Antibody Fv design against a bacterial cupin domain-containing protein

An aspartate held between two antibody arginines is the most distinctive residue of this site on a bacterial cupin domain-containing protein. It sits in a short acidic helix, near loops rich in proline and histidine. All structures and binding effects described here are computed, not measured.

Target: MPPRPAVHRWDGIAVEKVTEMISRKVVTGGGQMLAQVYLKRGAHIPLHSHASEQMTYVLQGALRCRVGSDEIVVRAGEVLHIPAGRRHQAEALADTFELDVFSPVRDDWLEPSAPQPPAPEPPARRE

Starting design: VH: QVQLVQSGAEVKKPGASVKVSCKASGYTFTDYSLHWVRQAPGQGLEWIGYIRLRDGYTYYNQKFKNRVTMTRDTSTSTAYMELSRLRSEDTAVYYCARRKFAGGYGPSYLDIWGQGTTLTVSS VL: DIQMTQSPSSLSASVGDRVTITCKASQSGGIDLTFHLNWYQQKPGKAPKLLIYAASTLYSGVPSRFSGSGSGTDFTLTISPVQAEDFATYYCQQALQLPTTFGAGTKLELK

Structure prediction before any mutation:
């Protein structure tokens, strides 16, 4: 593919249903991913980590996040920075719309995967 | 039967180029990325880069960035790695390997490897 | 770049022994490789084969005498009991950051 500029329209991108409570749209470049993520109240993102550094900009609603041993609430208008490789999980405290930036691309969202390995034990509370 | 079959051994002189092929069978070629890894005689494994087969995006180890090109032909389910301006230290076995993710939440590994292609660079 | 240091570089064992191989990341500021540490086995003239991913999860078809442990930057592969077919070279790999990197290998020899 030649590396030419492109305009992507969110309203032209199909919504991907991730779970009954989570859906998303993604735009990828070679090295970056921009995602719109919609979460119903009570949606849960299990503990995980990935190579991609993440910025989560909450546009509506709120997320309760655990990053390592820290619990952080991210509300509308706020951005959470999750450094690469950090374990994290999240719960939507309300119906939530967020914009996520990943670098590099979350190829695990685009490729078929093996069954999930057993989740590692969460970090101990209060360091 | 999932497999990656690579092209045969190559002998080249310094300054030449080599193009190694890796043909996939038994799975949907464009669903994954293919990584290239080399191993000099008696040495460990060295990652060269990968190609995302869906769209052709490549990422190269900086050590090789100016000398390596990875391509694919989706109609034949074949990936290629070309290494130019060869030197004697490029003598190695070159492997292609499929990257697969576990659980959709980050863990990844190289689950299927080609048989290897031996490159000898000598004057 | 994250460097992976394996030790020992070689070891000798008899069938029936318990052996351990370690893999440590270079100190690059608090990295956590726990979900991204893989182990491979390679026999002479053959491609590597995946044994373990995410530090401790056995790949399909791998015998339970192989186990992995560790977290953060320090990891261990254990083979117990060693069988005749286990004499090979073992490599760890971090798959968190590009370039993905392998340890230099540990050769397990019969003795």
């Amino acid at each position: 593919m030649p590396p030419r500029p492109a305009v992507h329209r969110w309203d032209g991108i199909a919504v991907e249903k991730v779970t009954e409570m989570i859906s998303r749209k993604v735009v990828t470049g070679g090295g970056q991913m921009l995602a719109q993520v919609y979460l119903k109240r009570g949606a849960h993102i299990p503990l995980h980590s990935h190579a991609s550094e993440q910025m989560t900009y909450v546009l509506q609603g709120a997320l309760r996040c655990r990053v390592g041993s820290d619990e952080i609430v991210v509300r509308a208008g706020e951005v959470l920075h999750i450094p690469a490789g950090r374990r994290h999980q999240a719960e939507a405290l309300a119906d939530t719309f967020e914009l996520d930036v990943f670098s590099p691309v979350r190829d695990d969202w685009l490729e078929p995967s093996a069954p999930q390995p057993p989740a590692p034990e969460p970090p101990a509370r209060r360091e | 039967q999932v497999q990656l079959v690579q092209s045969g051994a190559e002998v080249k002189k310094p300054g030449a180029s080599v193009k190694v092929s890796c043909k996939a069978s038994g799975y949907t070629f464009t669903d994954y990325s293919l990584h290239w890894v080399r191993q000099a005689p008696g040495q460990g494994l060295e990652w060269i880069g990968y190609i995302r087969l869906r769209d052709g995006y490549t990422y190269y180890n900086q050590k090789f960035k100016n000398r390596v090109t990875m391509t694919r032909d989706t109609s034949t389910s074949t990936a290629y790695m070309e290494l130019s301006r060869l030197r004697s230290e490029d003598t190695a076995v070159y492997y292609c390997a499929r990257r697969k993710f576990a659980g959709g939440y980050g863990p990844s590994y190289l689950d299927i490897w080609g048989q290897g292609t031996t490159l000898t660079v000598s004057s | 770049d994250i460097q992976m240091t394996q030790s020992p570089s070689s070891l000798s064992a008899s069938v029936g022994d318990r052996v351990t191989i370690t893999c440590k990341a270079s100190q690059s500021g608090g990295i956590d490789l726990t979900f991204h540490l893989n182990w491979y086995q390679q026999k002479p003239g053959k491609a590597p084969k995946l044994l373990i991913y995410a530090a401790s999860t056995l790949y399909s078809g791998v015998p339970s005498r192989f186990s992995g442990s560790g977290s953060g930057t320090d990891f261990t592969l254990t083979i117990s009991p060693v069988q005749a077919e286990d004499f090979a070279t073992y490599y760890c790999q971090q798959a968190l950051q590009l370039p993905t990197t392998f340890g230099a290998g540990t050769k397990l020899e019969l003795k």

Binder residues are marked VH or VL and numbered sequentially along each chain; unmarked residues belong to the target. Each variant is compared with the reference, the best design so far, which is initially the starting design.

1. VH Arg54Ile, VH Phe101Lys and VL Leu96Trp come together. VH Arg54 grazes Leu110, while VL Leu96 lies against His50, Ala51 and Gly85. VH Phe101, in CDR-H3, rests on Asp107, Asp108 and Glu111 and shares a backbone hydrogen bond with Ala114. The variant is predicted to weaken binding. The lysine pairs with Asp108, the tryptophan adds Ser49 and the isoleucine has no stable partner. The pose shifts and VH Arg52 loses its salt bridge to Asp107, which may outweigh the gains.

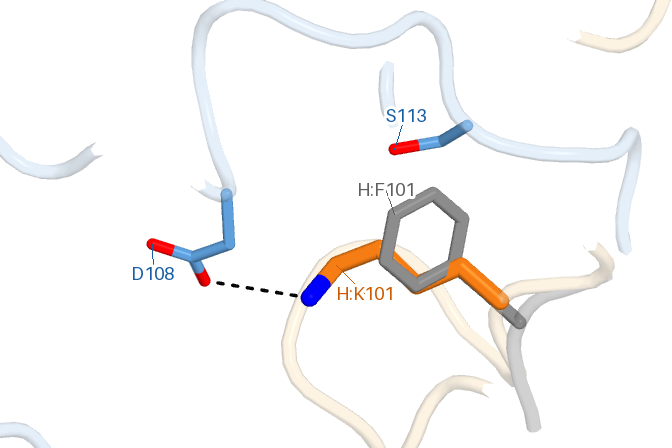
VH Phe101Lys near Asp108 and Ser113, with the old binder overlaid on the new pose, the old side chain gray, the new one orange and target residues blue. Only one of the repeated predictions is pictured each time, with dashes for its possible hydrogen bonds; the text follows the consensus of the predictions, so the two can differ.

2. VH Arg99Leu replaces the CDR-H3 arginine that forms salt bridges with Asp107 and Glu111. It is predicted to be strongly deleterious, and no reliable pose emerges. Leucine probably leaves these neighboring carboxylates short of a countercharge.

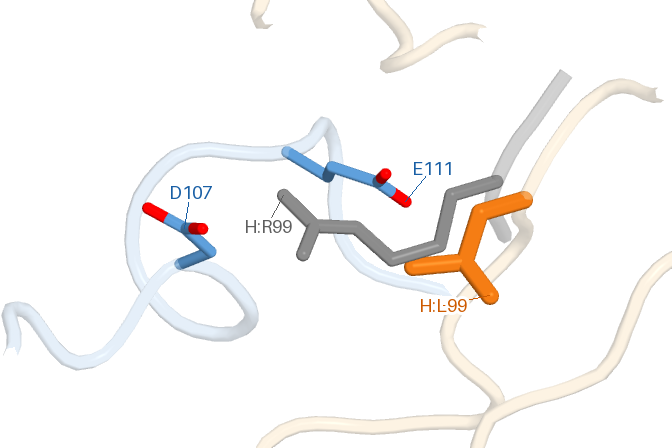
VH Arg99Leu beside Asp107 and Glu111.

3. VH Arg52Tyr accompanies VL Asp32Thr and VL Thr34Trp. VH Arg52, in CDR-H2, pairs with Asp107 and hydrogen-bonds to the Gly29 backbone. In CDR-L1, VL Asp32 pairs with Arg87 and VL Thr34 has no lasting contact. By the model, this variant is far less likely to bind, and its placement is uncertain. Removing two salt bridges is a plausible cause, though the bulky tryptophan could contribute.

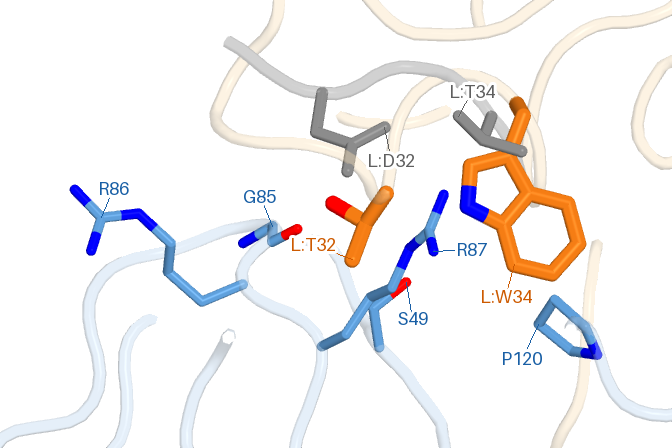
VL Asp32Thr and VL Thr34Trp, overlaid on the earlier pose near Ser49, Arg87 and Pro120.

4. VL His36Tyr changes the CDR-L1 residue that hydrogen-bonds to Ser49. The mutation is computed to be unfavorable. There is no dependable pose to inspect, but tyrosine may be too long to put its hydroxyl where a histidine ring nitrogen sits.

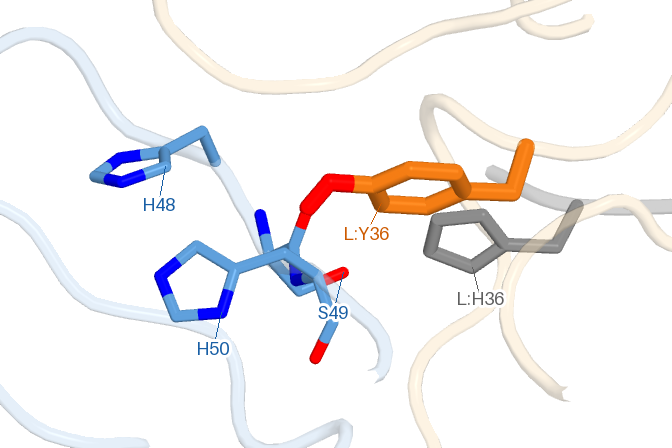
VL His36Tyr with His48, Ser49 and His50.

5. VH Arg52Asn, VH Gly106Ser and VL Leu96Lys alter, respectively, a partner of Asp107, a glycine whose backbone bonds to Asp108, and the leucine against His50, Ala51 and Gly85. Together they are predicted to impair binding severely, leaving the pose unresolved. Lost charge pairing, a less flexible backbone or a lysine in a packing position could each be responsible.

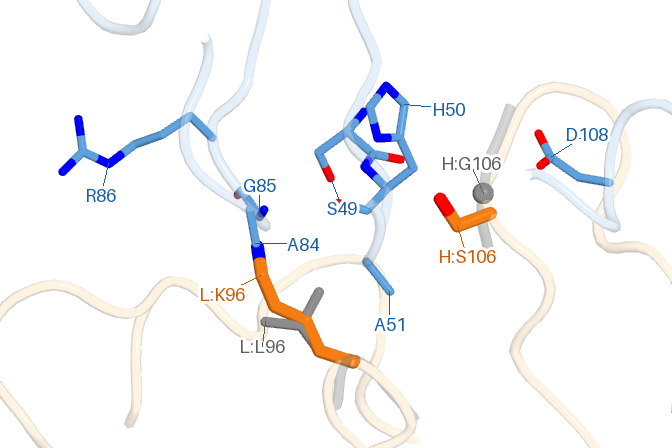
VL Leu96Lys and VH Gly106Ser, overlaid on the earlier pose near His50, Ala51, Gly85 and Asp108.

6. VH Tyr50Asn and VH Arg52Val in CDR-H2 join the framework mutation VL Tyr53Phe. VH Tyr50 brushes Asp107, VH Arg52 pairs with it, and VL Tyr53 has no consistent contact. The set is computed to be highly unfavorable and yields no trustworthy pose. Every replacement of VH Arg52 so far fares poorly, suggesting that its charge matters, although none is tested alone.

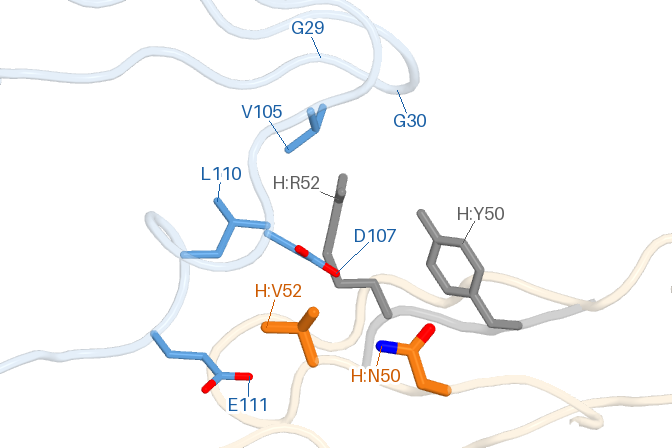
VH Arg52Val and VH Tyr50Asn near Gly29, Gly30 and Asp107.

7. VH Arg99Thr, VH Phe101Tyr and VH Ala102Pro all fall in CDR-H3. The arginine and phenylalanine both meet Asp107 and Glu111, and the alanine skims Ser113 and Ala114. Binding is predicted to weaken greatly, and the model cannot place the Fv with confidence. Given variant 2, losing the arginine may be explanation enough, though proline could also distort the loop.

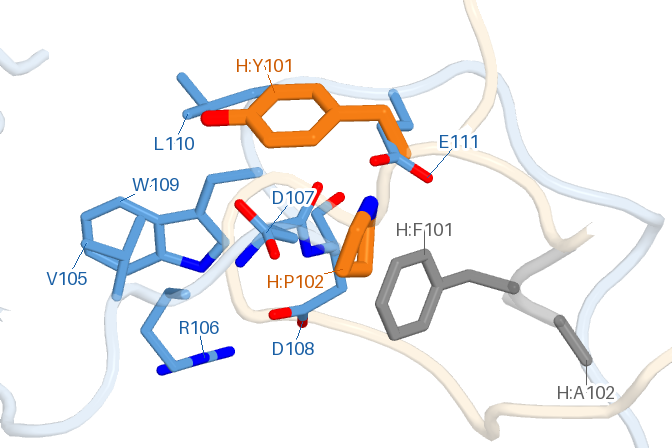
VH Phe101Tyr and VH Ala102Pro, overlaid on the earlier pose beside Asp107, Asp108 and Glu111.

8. VH Phe101Ser removes the ring that covers Asp107, Asp108 and Glu111. It is predicted to be neutral, and the reference stays. Serine touches Asp108 and hydrogen-bonds to Glu111, and the VH Gly104 backbone gains bonds to Arg106 and Trp109. Meanwhile VH Arg99 loses Asp107 and VH Ser33 loses Glu111, so gains and losses appear to cancel.

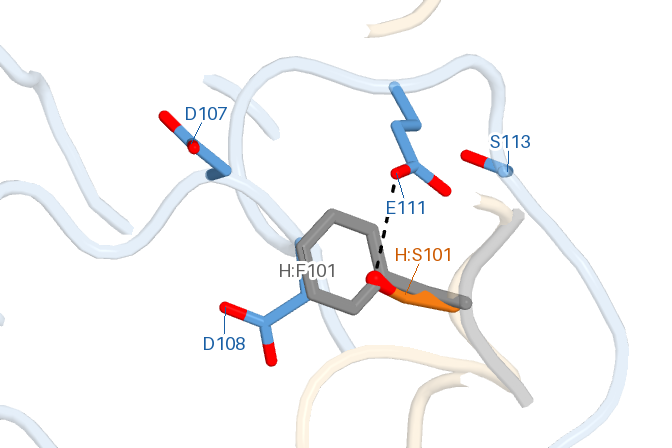
VH Phe101Ser with Asp107, Asp108, Glu111 and Ser113.

9. VL His36Phe puts a nonpolar ring in place of the hydrogen-bond partner of Ser49. This is predicted to be strongly deleterious, with no reliable pose. Phenylalanine cannot supply that bond, and the milder loss with tyrosine suggests that both polarity and fit count here.

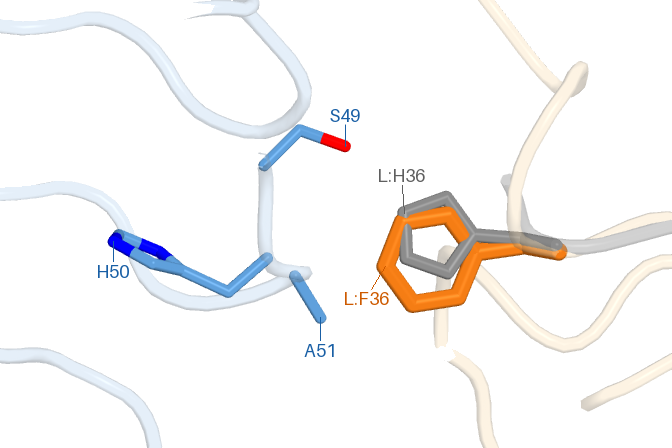
VL His36Phe, overlaid on the earlier pose beside Ser49, His50 and Ala51.

10. VH Arg54Tyr, VL Asp32Ile and VL Leu96Met change a light contact with Leu110, the salt bridge to Arg87 and the packing around His50. The model finds the variant much less likely to bind and leaves its pose uncertain. As in variant 3, depriving Arg87 of its acidic partner is a possible cause, but the effect is not isolated.

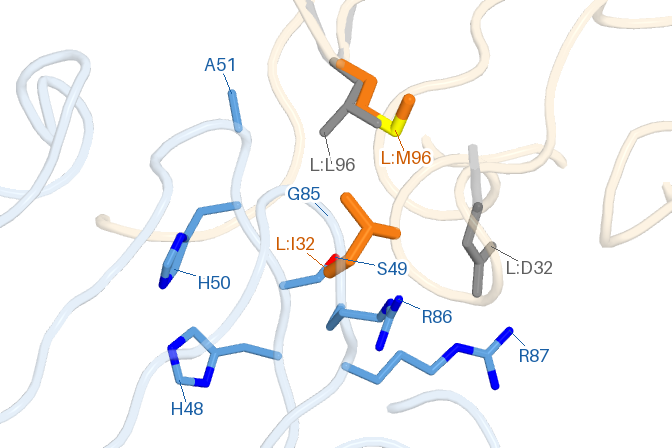
VL Asp32Ile and VL Leu96Met, overlaid on the earlier pose near His50, Gly85 and Arg87.

11. VH Lys100Arg and VH Phe101Tyr are combined with VL Pro99Ser in CDR-L3. The lysine grazes Pro112 and Ala114, the phenylalanine covers the acidic patch, and the proline has no stable target contact. The combination is predicted to improve binding and becomes the reference. The arginine settles against Ala114, and the tyrosine keeps the contacts of phenylalanine. The serine remains without a partner, but neighboring VL Leu98 now reaches Pro104. Closer packing may explain the gain, which cannot be assigned to one mutation.

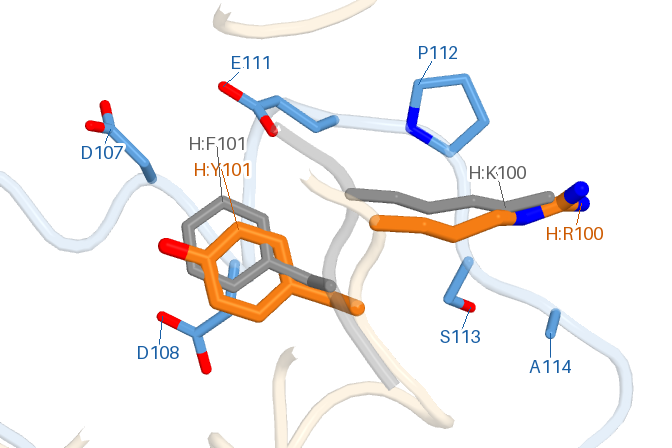
VH Phe101Tyr and VH Lys100Arg near Asp107, Asp108, Glu111 and Ala114.

12. VH Gly104Asn adds a side chain where CDR-H3 only brushes Arg106, Asp108, Trp109 and Ser113. It is predicted to be beneficial and is carried forward. The asparagine side chain hydrogen-bonds to the Asp108 backbone, and backbone hydrogen bonds link the residue to Arg106, Trp109 and Gln116. VH Ser33 loses its bond to Glu111, but VH Tyr105 gains packing with Gln116, VH Pro107 with Pro117 and VL Thr34 with Pro120. The asparagine seems to tie both the helix and the proline-rich stretch to the antibody.

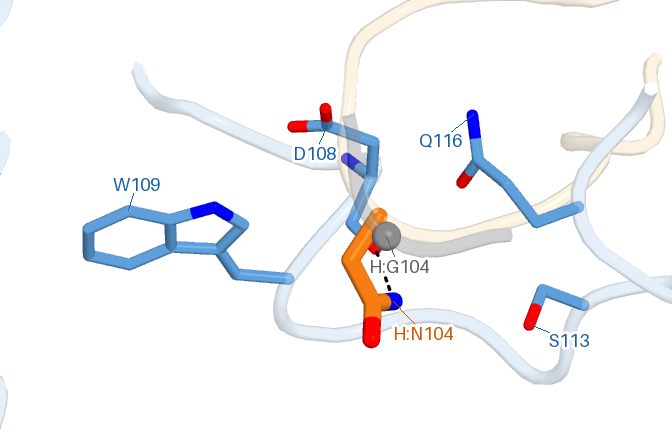
VH Gly104Asn among Asp108, Trp109, Ser113 and Gln116.

13. VH Arg99Leu, VH Ala102Pro and VH Asn104Asp replace the partner of Asp107 and Glu111, an alanine skimming Ala114 through Pro117, and the asparagine bonded to the Asp108 backbone. The result is computed to be highly unfavorable. Leucine makes no lasting contact, proline makes only faint ones, and VH Arg54 loses the salt bridges to Asp107 and Glu111 that it has in the current reference. The aspartate pairs with Arg24 but lies near the like-charged Glu16 and cannot donate the amide's hydrogen bond. Lost pairing with the acidic patch is probably a major cost, as in variant 2.

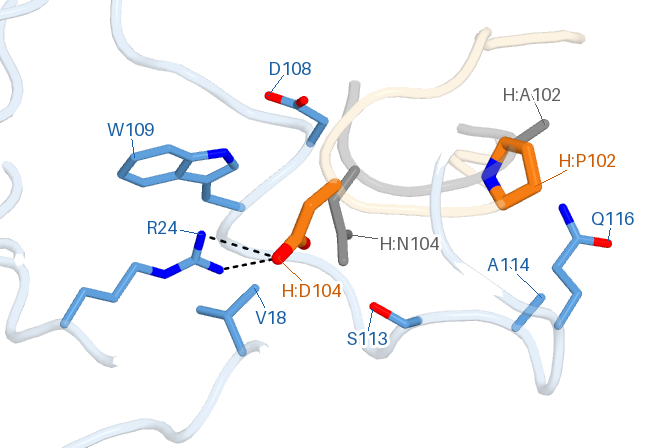
VH Asn104Asp and VH Ala102Pro near Arg24, Asp108, Trp109 and Ala114.

14. VH Asp55Gln, VH Ala102Ile and VL Asp32Glu affect a faint contact with Gly30, light contacts along Ala114 through Pro117, and the pairing with Arg87. They are predicted to impair binding greatly. Isoleucine rests against Gln116 and Pro117, and a few hydrogen bonds appear elsewhere, but glutamine has no stable partner. Glutamate touches Arg87 without a salt bridge, and VH Arg54 loses Asp107, Leu110 and Glu111. The lost ion pairs may dominate, which hints that side-chain length matters as well as charge opposite Arg87.

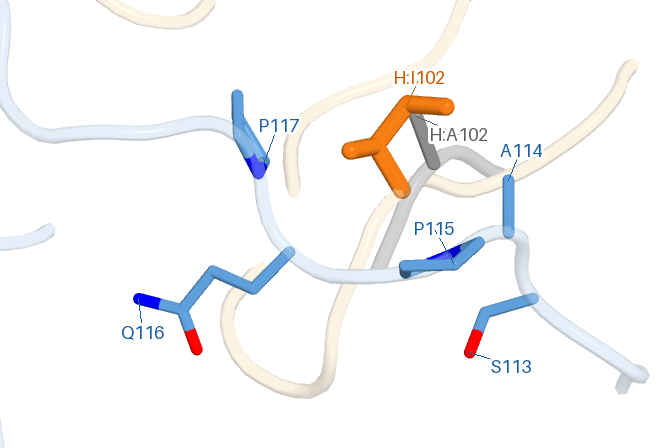
VH Ala102Ile alongside Ser113 through Pro117.

The best design is variant 12, which carries VH Lys100Arg, VH Phe101Tyr, VH Gly104Asn and VL Pro99Ser. By the model it is far more likely to bind than the starting design, and its interface is predicted with moderate confidence.

Final design: VH: QVQLVQSGAEVKKPGASVKVSCKASGYTFTDYSLHWVRQAPGQGLEWIGYIRLRDGYTYYNQKFKNRVTMTRDTSTSTAYMELSRLRSEDTAVYYCARRRYAGNYGPSYLDIWGQGTTLTVSS VL: DIQMTQSPSSLSASVGDRVTITCKASQSGGIDLTFHLNWYQQKPGKAPKLLIYAASTLYSGVPSRFSGSGSGTDFTLTISPVQAEDFATYYCQQALQLSTTFGAGTKLELK

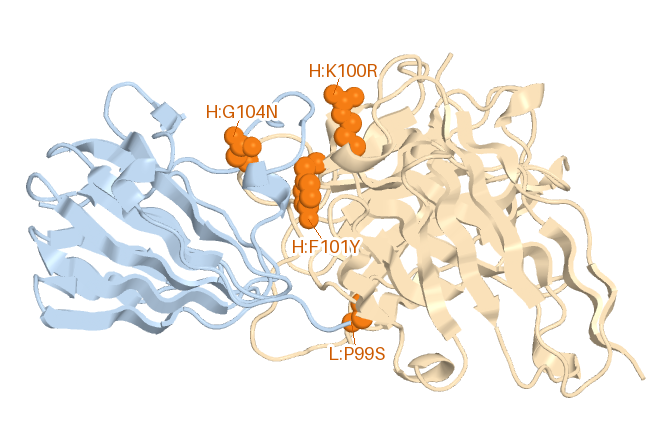
The final complex, with the target pale blue, the binder pale orange and side chains that differ from the start as orange spheres.

The predictions favor positive charge facing Asp107 and Glu111. The clearest case is VH Arg99, while support for VH Arg52 and VH Arg54 comes from contacts and combined mutations. They also favor asparagine at VH 104, bonded to the helix backbone beside the proline-rich stretch. VH 101 accommodates an aromatic ring or a hydrogen-bonding serine, and VH Arg100 fits against Ala114.

On VL, the model prefers histidine at 36 for Ser49 and, less certainly, aspartate at 32 for Arg87 and leucine at 96 against His50 and Gly85. It argues against removing the arginines around the acidic patch or placing phenylalanine or tyrosine at VL 36. Proline at VH 102 and aspartate at VH 104 also warrant caution, although both appear only alongside the loss of VH Arg99.